User: The target is 8-oxo-dGTP diphosphatase from Actinomycetes.

Target sequence: MPEERGQYLAGAFAFVFDQSGRFLLLEERADRRKYMFDLPGGTLQPFEEPIAGLRREVREETGIEIGSVSPLCHLKYDVHDSGQPILVAFYVAQAVSSSVQLSTEHAGHRWITREEYDTNQYTVSLANEETRRLLDTYPHSDFILQ

Starting minibinder sequence: MNLEKFFQGYFKAKGDIDEELLEEAYPFFKEQFESIKKDVEEKGIDLTDEQYKELVDVALKFISANVLKNN

Modelled complex:
């Protein structure tokens, strides 16, 4: 077998909610992909527990500590921008603090409502129709009132 | 592939598993794996049997986090 037989990348991403029921989008840098947004998250390190990796990536990207995290909501097969196959996991999480300190990886951030998401043209990397439905089926009240 | 036997074999050697959570996790895993297969098909990708096994292993890594006693 070729030594270059691929490993799948594994990624963990979340709708990270503040206490008012908004969730966080990160604006991609213009030199990567214009008008594209990311959910907080990223690729897991080898042997890294998924939720631990999610917490690490969110902290690295945004300075946010997340508190509660849902059980795994959805798995999606995709092809990463690098050309490698990736299995992407989606979660819902509560931010402990909504104060963002962006890394240089992103150009900006926005806390948006579900209504804004539905009515505006936000293109979110790696998301599909099933990831959008997480906002329909997850009990927002548990996170909004926290 | 016998998905249920693969699932059971993966967790047989794991410690600290919550049996009730594990029973609930199989239907969810089966649903997620079917969704993953549709994603693969929609991209027009033809995976080998070994590549599907690798994909299942990665998916079970995420499932295992749901069934630990200390969640």
């Amino acid at each position: 077998m070729p030594e270059e037989r691929g490993q799948y990348l594994a990624g963990a991403f979340a709708f990270v909610f503040d206490q008012s029921g908004r969730f966080l989008l990160l604006e991609e840098r213009a030199d990567r992909r214009k008008y594209m947004f990311d959910l907080p998250g990223g690729t897991l390190q080898p042997f890294e527990e998924p939720i631990a990796g999610l917490r690490r990536e969110v902290r690295e990207e945004t300075g946010i500590e997340i508190g509660s995290v849902s059980p795994l909501c959805h798995l999606k097969y995709d092809v990463h921008d690098s050309g490698q196959p990736i299995l992407v996991a989606f979660y819902v999480a509560q931010a402990v603090s909504s104060s963002v300190q962006l890394s240089t990886e992103h150009a900006g951030h926005r806390w948006i409502t579900r209504e804004e998401y539905d009515t505006n043209q936000y293109t979110v990397s790696l998301a599909n129709e099933e990831t959008r439905r997480l906002l329909d089926t997850y009990p927002h009240s548990d996170f909004i009132l926290q | 592939m016998n998905l249920e036997k693969f699932f059971q074999g993966y967790f047989k050697a794991k410690g600290d598993i919550d049996e009730e959570l594990l029973e609930e996790a199989y239907p969810f895993f089966k649903e997620q794996f079917e969704s993953i297969k549709k994603d693969v098909e929609e991209k027009g990708i033809d995976l080998t049997d070994e590549q599907y096994k690798e994909l299942v292993d990665v998916a079970l890594k995420f499932i295992s986090a749901n069934v630990l006693k200390n969640n």

Expert: Every structure here, and every gain, loss or lack of effect, is computed rather than measured.

User: The first round changes the binder from D to P at position 39, E to I at 50 and A to V at 65. What happens?

Expert: Predicted binding is greatly reduced, with no reliable bound structure. Binder D39, in helix 2, hydrogen-bonds to the backbone of target Y77, while positions 50 and 65 make no consistent contact. Proline cannot form that bond and may distort the helix, though its effect is not isolated. The starting design remains the reference, the best so far.

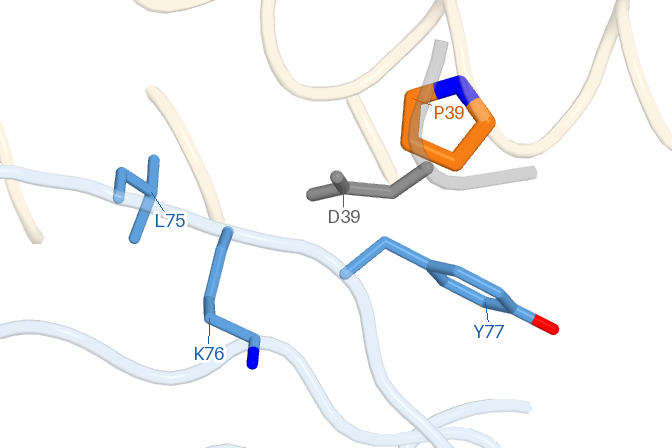
D to P at 39 near target L75, K76 and Y77, with the old side chain gray, the new one orange and the target's residues blue. These views use one predicted model apiece and draw its polar contacts as dashes; the discussion ignores those that don't recur across predictions.

User: What about I to W at position 36, Q to K at 51 and A to W at 59?

Expert: This is predicted to be very harmful, leaving the binder's placement uncertain. Binder I36 rests against target L75 and L87, A59 grazes them, and Q51 hydrogen-bonds through its backbone to target Y8. The tryptophans may overcrowd that hydrophobic patch.

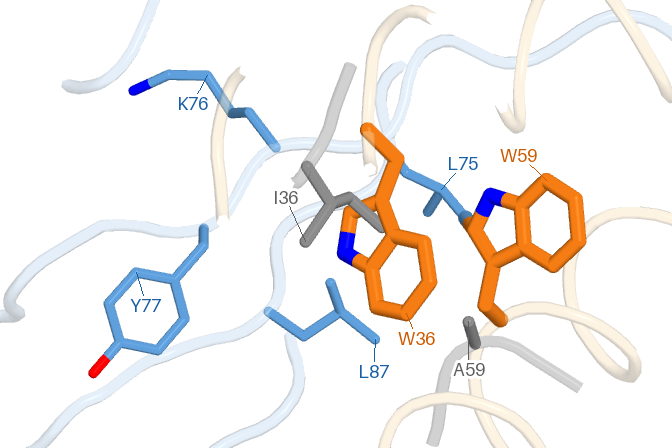
I to W at 36 and A to W at 59, near target L75, Y77 and L87.

User: And L to V at position 55 with F to V at 62?

Expert: Predicted binding is reduced. In helix 3, binder V55 keeps the leucine's contacts with target Y8, Y77 and L87. But where binder F62 fills a pocket of target A10, L44, P50, L72, L75, L87 and A89, valine reaches only L75. Binder N66 also loses its hydrogen bond to the target L72 backbone. The underfilled pocket is the likelier cause.

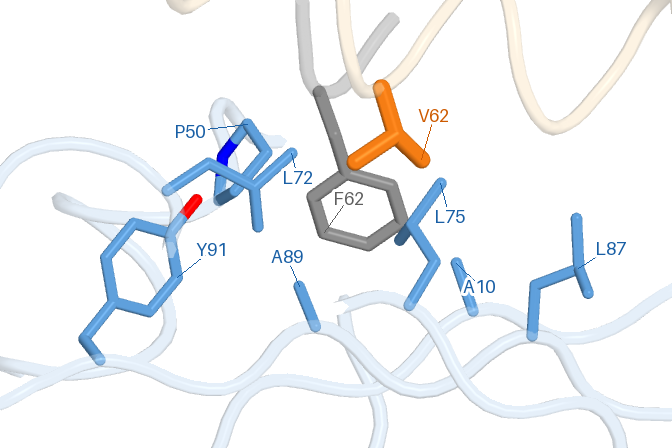
F to V at 62 among target A10, P50, L75, L87 and A89.

User: Next come I to L at position 36, D to R at 39 and N to W at 66.

Expert: They are predicted to be strongly harmful, and no dependable complex emerges. Arginine removes the like-charge pairing of binder D39 with target E130, but cannot accept a backbone hydrogen bond as aspartate can. Tryptophan may likewise forfeit binder N66's bond to target L72.

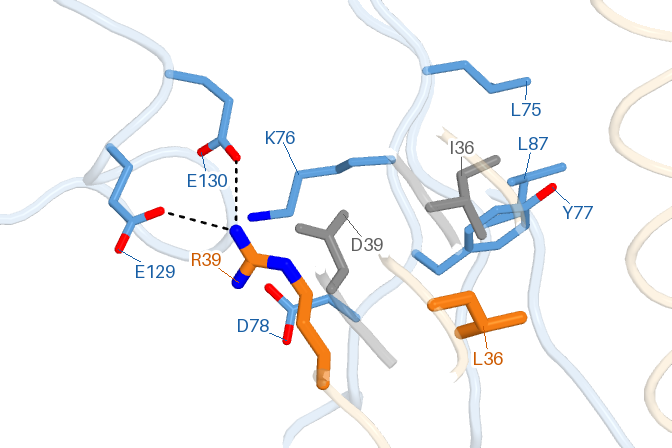
D to R at 39 and I to L at 36, near target L75, Y77, L87 and E130.

User: How do D to V at position 39, K to R at 43 and V to A at 58 fare?

Expert: Predicted binding is sharply reduced, without a trustworthy structure. Arginine could in principle keep binder K43's salt bridge to target D78. Valine, however, cannot bond to the target Y77 backbone, and alanine offers target L87 less surface than binder V58 does. The blame cannot be apportioned.

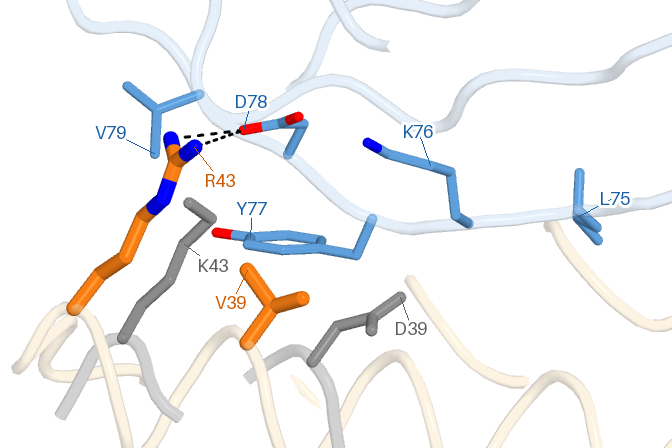
K to R at 43 and D to V at 39, beside target Y77, D78 and V79.

User: Suppose V to A at position 58 comes with L to Q at 55 and K to R at 61?

Expert: That is predicted to be very harmful, with the binding arrangement unresolved. Binder K61 hydrogen-bonds to the target E48 backbone, which arginine might also do. Glutamine is more suspect, since it puts a polar group where binder L55 nestles among target Y8, Y77 and L87.

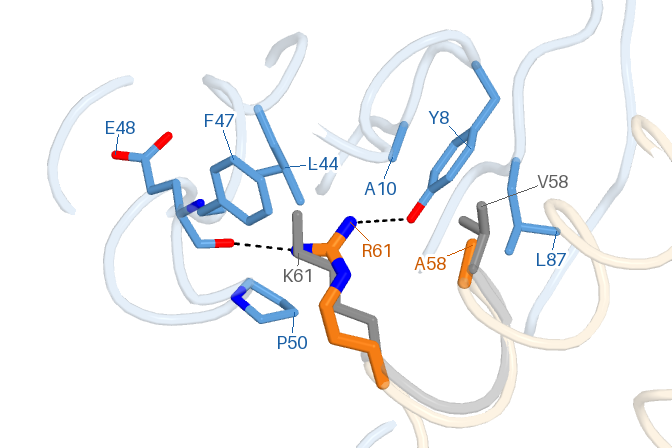
K to R at 61 and V to A at 58, near target Y8, E48 and L87.

User: What of I to Q at position 36 and V to L at 40?

Expert: Predicted binding is much reduced, and the binder finds no convincing position. Glutamine may be too polar for target L75 and L87, which binder I36 covers, and leucine may crowd target Y77, where binder V40 sits.

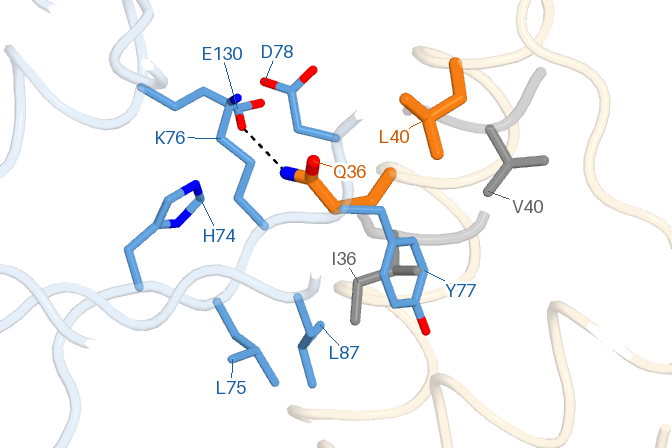
I to Q at 36 and V to L at 40, near target L75, Y77 and L87.

User: And V to T at position 40 with N to K at 66?

Expert: The pair is predicted to be harmful. Binder T40 still touches target Y77, though with a more polar side chain. Binder K66 only brushes target P71 and L72, losing the asparagine's backbone bond, and binder F62 loses contact with L72. Either replacement could be responsible.

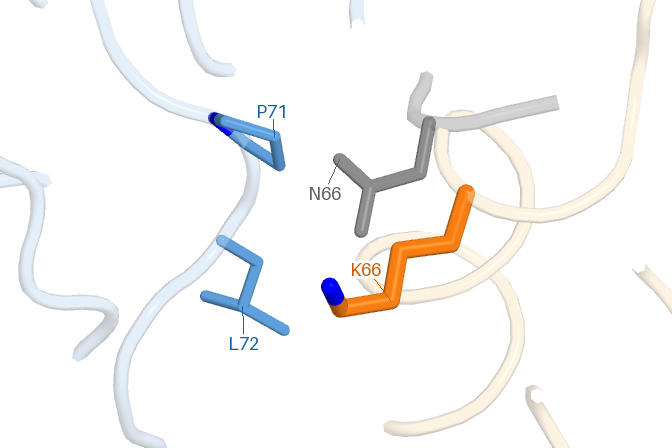
N to K at 66 beside target P71 and L72.

User: What does D to W at position 39 do alongside F to V at 62?

Expert: Predicted binding is severely reduced, with no credible complex. The earlier variant with binder V62 still has a defined interface, so bulky tryptophan, replacing the aspartate that bonds to target Y77, plausibly adds to the damage.

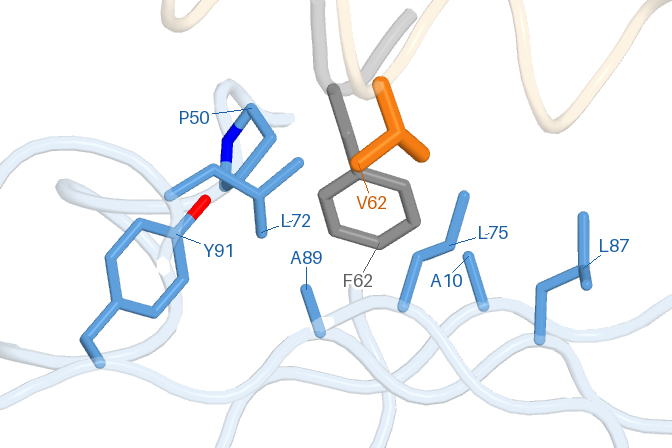
F to V at 62 facing target A10, P50, L75 and A89.

User: How about L to F at position 55 and F to Y at 62?

Expert: These replacements are predicted to be very harmful, and the modelled placement is unreliable. Phenylalanine may not fit binder L55's space beside target Y8 and Y77, while tyrosine brings a hydroxyl into the hydrophobic pocket around binder F62.

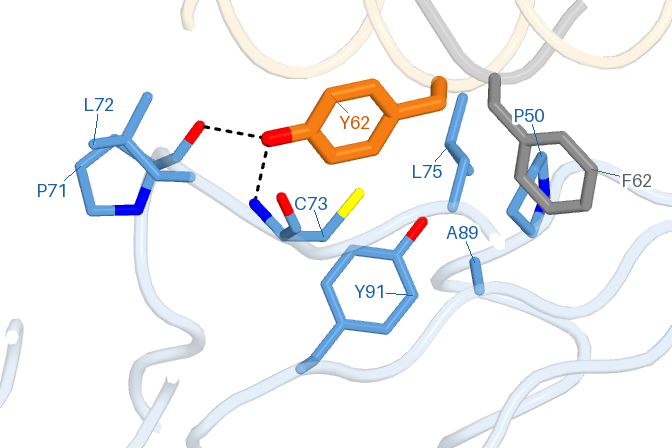
F to Y at 62 near target P50, L72, L75, A89 and Y91.

User: Now take K to H at position 43, E to D at 54 and N to S at 66.

Expert: Predicted binding is improved, and this becomes the reference. Binder H43 trades the salt bridge to target D78 for a hydrogen bond, keeps touching target Y77 and also reaches V79. Binder D54 stays against target Y8. Binder S66 only skims target P71 and L72, without the backbone bond, and binder F62 loses L72. The histidine ring's broader contact may explain the gain, but it is not tested alone.

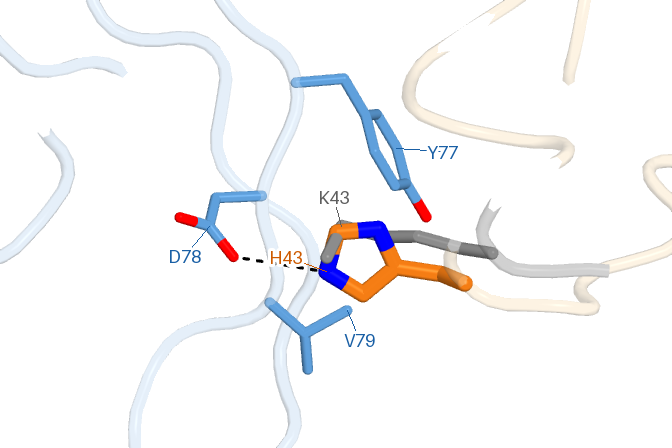
K to H at 43 against target Y77, D78 and V79.

User: From there, what about D to L at position 39, D to L at 54 and S to F at 66?

Expert: The combination is predicted to be highly harmful, yielding no dependable bound model. All three swap polar side chains for hydrophobic ones. Losing binder D39's bond to the target Y77 backbone is a possible cause, shared with the other replacements there.

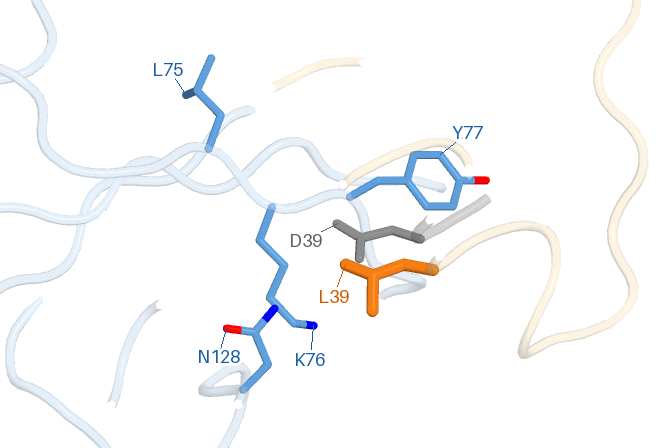
D to L at 39, overlaid on the earlier design's pose, near target L75, K76, Y77 and N128.

User: And V to A at position 58 with A to G at 59?

Expert: This is predicted to be harmless, with no clear gain, so the reference stays. Binder A58 keeps the valine's contact with target Y8 but loses L87, and binder G59 grazes target L75 and L87 as alanine does. This suggests that the earlier losses involving alanine at 58 owe more to the accompanying replacements.

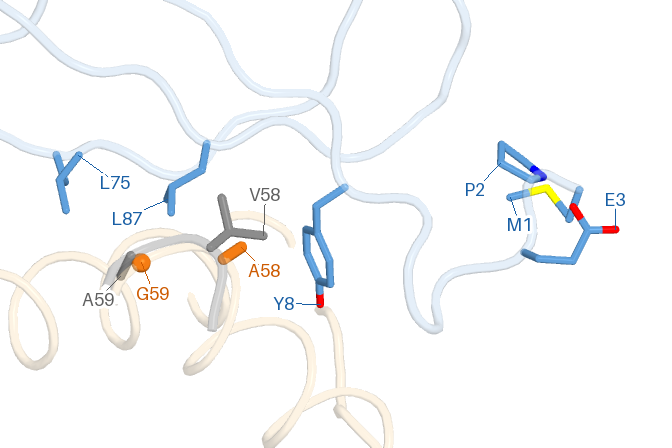
V to A at 58 and A to G at 59, near target Y8, L75 and L87.

User: What follows from D to E at position 54 and V to L at 58?

Expert: The pair is predicted to be helpful and is carried forward as the reference. Binder E54, the starting residue restored, touches target Y8 as aspartate does. Binder L58 keeps target Y8 and L87 and extends to R5, although binder Q32 stops resting against target L75. Leucine's longer reach may be the benefit, but the replacements are not separated.

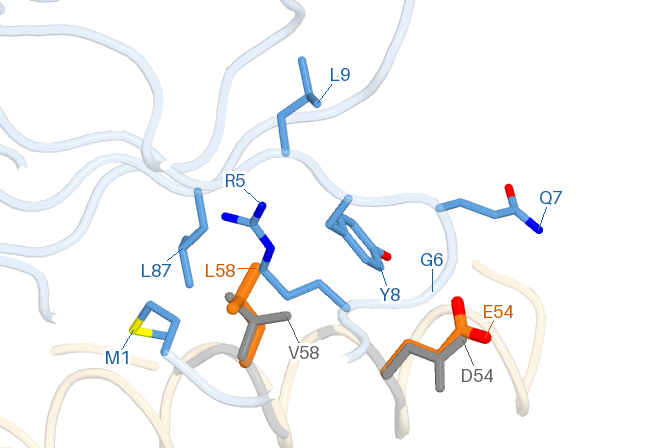
V to L at 58 and D to E at 54, near target R5, Y8 and L87.

User: How do I to T at position 45, Q to L at 51 and F to W at 62 compare?

Expert: Predicted binding is reduced. Binder T45, in a loop, keeps its contact with target Y77 and adds a hydrogen bond, but the backbone bond from binder position 51 to target Y8 disappears. Binder W62 stays in the pocket, gaining target V88 while losing M1 and L44. Binder L55, K61 and A65 lose target L87, P2 and P50 respectively, so the larger ring may be displacing helix 3.

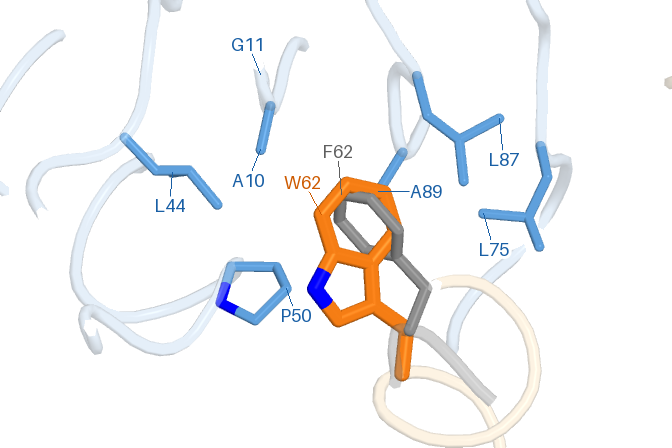
F to W at 62 among target A10, L44, P50, L75, L87 and A89.

User: What about F to N at position 28 and I to L at 45?

Expert: They are predicted to be very harmful. Binder L45 still meets target Y77, but binder N28 gives up the phenylalanine's hold on target L72 and C73. Binder Q32 loses its hydrogen bond to target H74 and gains one to the C73 backbone. The missing aromatic ring in helix 2 is the likelier cause.

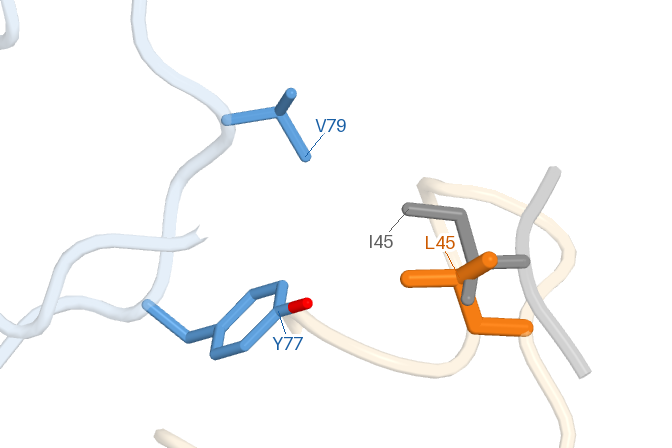
I to L at 45 beside target Y77 and V79.

User: And Q to D at position 32 with F to R at 62?

Expert: Predicted binding is greatly reduced, with no well-defined complex. Aspartate is shorter and lacks the amide of binder Q32, which bonds to target H74 and the L75 backbone. Arginine would probably bury a charge in the hydrophobic pocket.

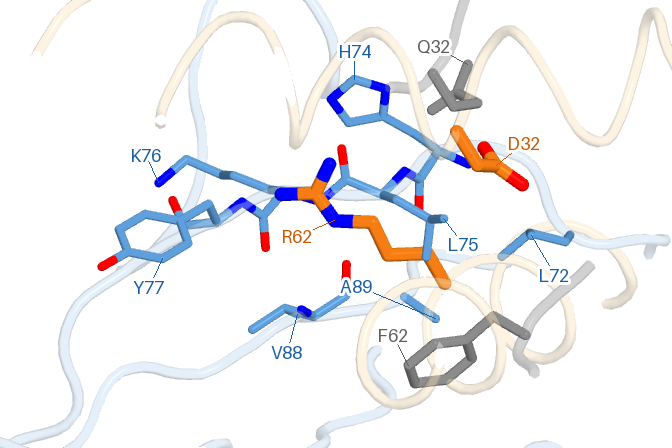
F to R at 62 and Q to D at 32, overlaid on the earlier design's pose, near target H74, L75 and A89.

User: What happens with H to S at position 43 and L to F at 55?

Expert: This is predicted to be strongly harmful, leaving the bound structure in doubt. Serine is probably too small to span target Y77, D78 and V79 as binder H43 does. Phenylalanine at binder position 55 again accompanies a large loss, hinting at crowding.

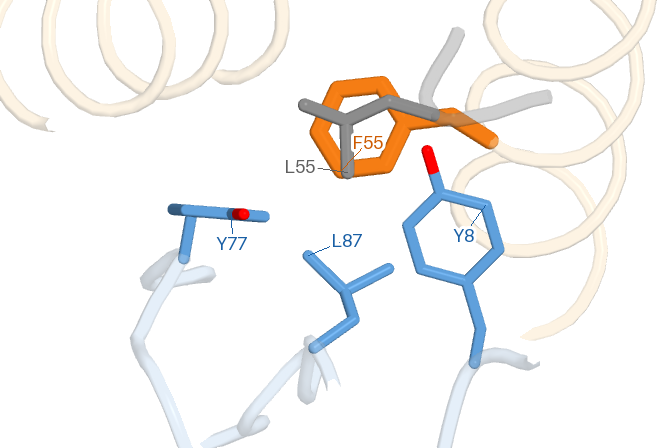
L to F at 55 among target Y8, Y77 and L87.

User: Which design is best overall, and what does this target want?

Expert: The best has K to H at position 43, V to L at 58 and N to S at 66. Its predicted binding is improved over the start, and in its confidently modelled interface binder S66 does bond to the target L72 backbone.

Final sequence: MNLEKFFQGYFKAKGDIDEELLEEAYPFFKEQFESIKKDVEEHGIDLTDEQYKELVDLALKFISASVLKNN

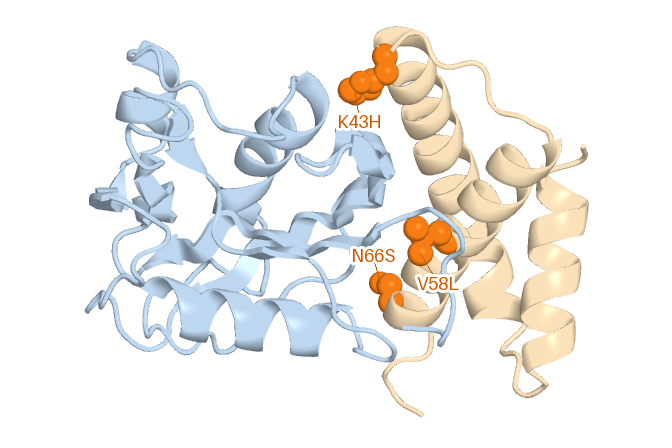
The whole final complex, target pale blue and binder pale orange, with side chains that differ from the start as orange spheres.

The predictions favor closely fitted hydrophobic side chains on the binder: F62 in the pocket around target A10, P50 and A89, F28 against target L72 and C73, and I36, V40, L55 and L58 across the surface formed by target Y8, L75, Y77 and L87. They also favor polar binder residues along the target strand: Q32 for H74 and the L75 backbone, D39 for the Y77 backbone, and H43 for D78.

Since every round combines replacements, these preferences are inferences. Binder position 58 appears to tolerate different sizes, but the predictions argue against shrinking, enlarging or charging F62, losing the ring at 28, placing polar or aromatic residues at 36 and 55, and giving up the aspartate at 39.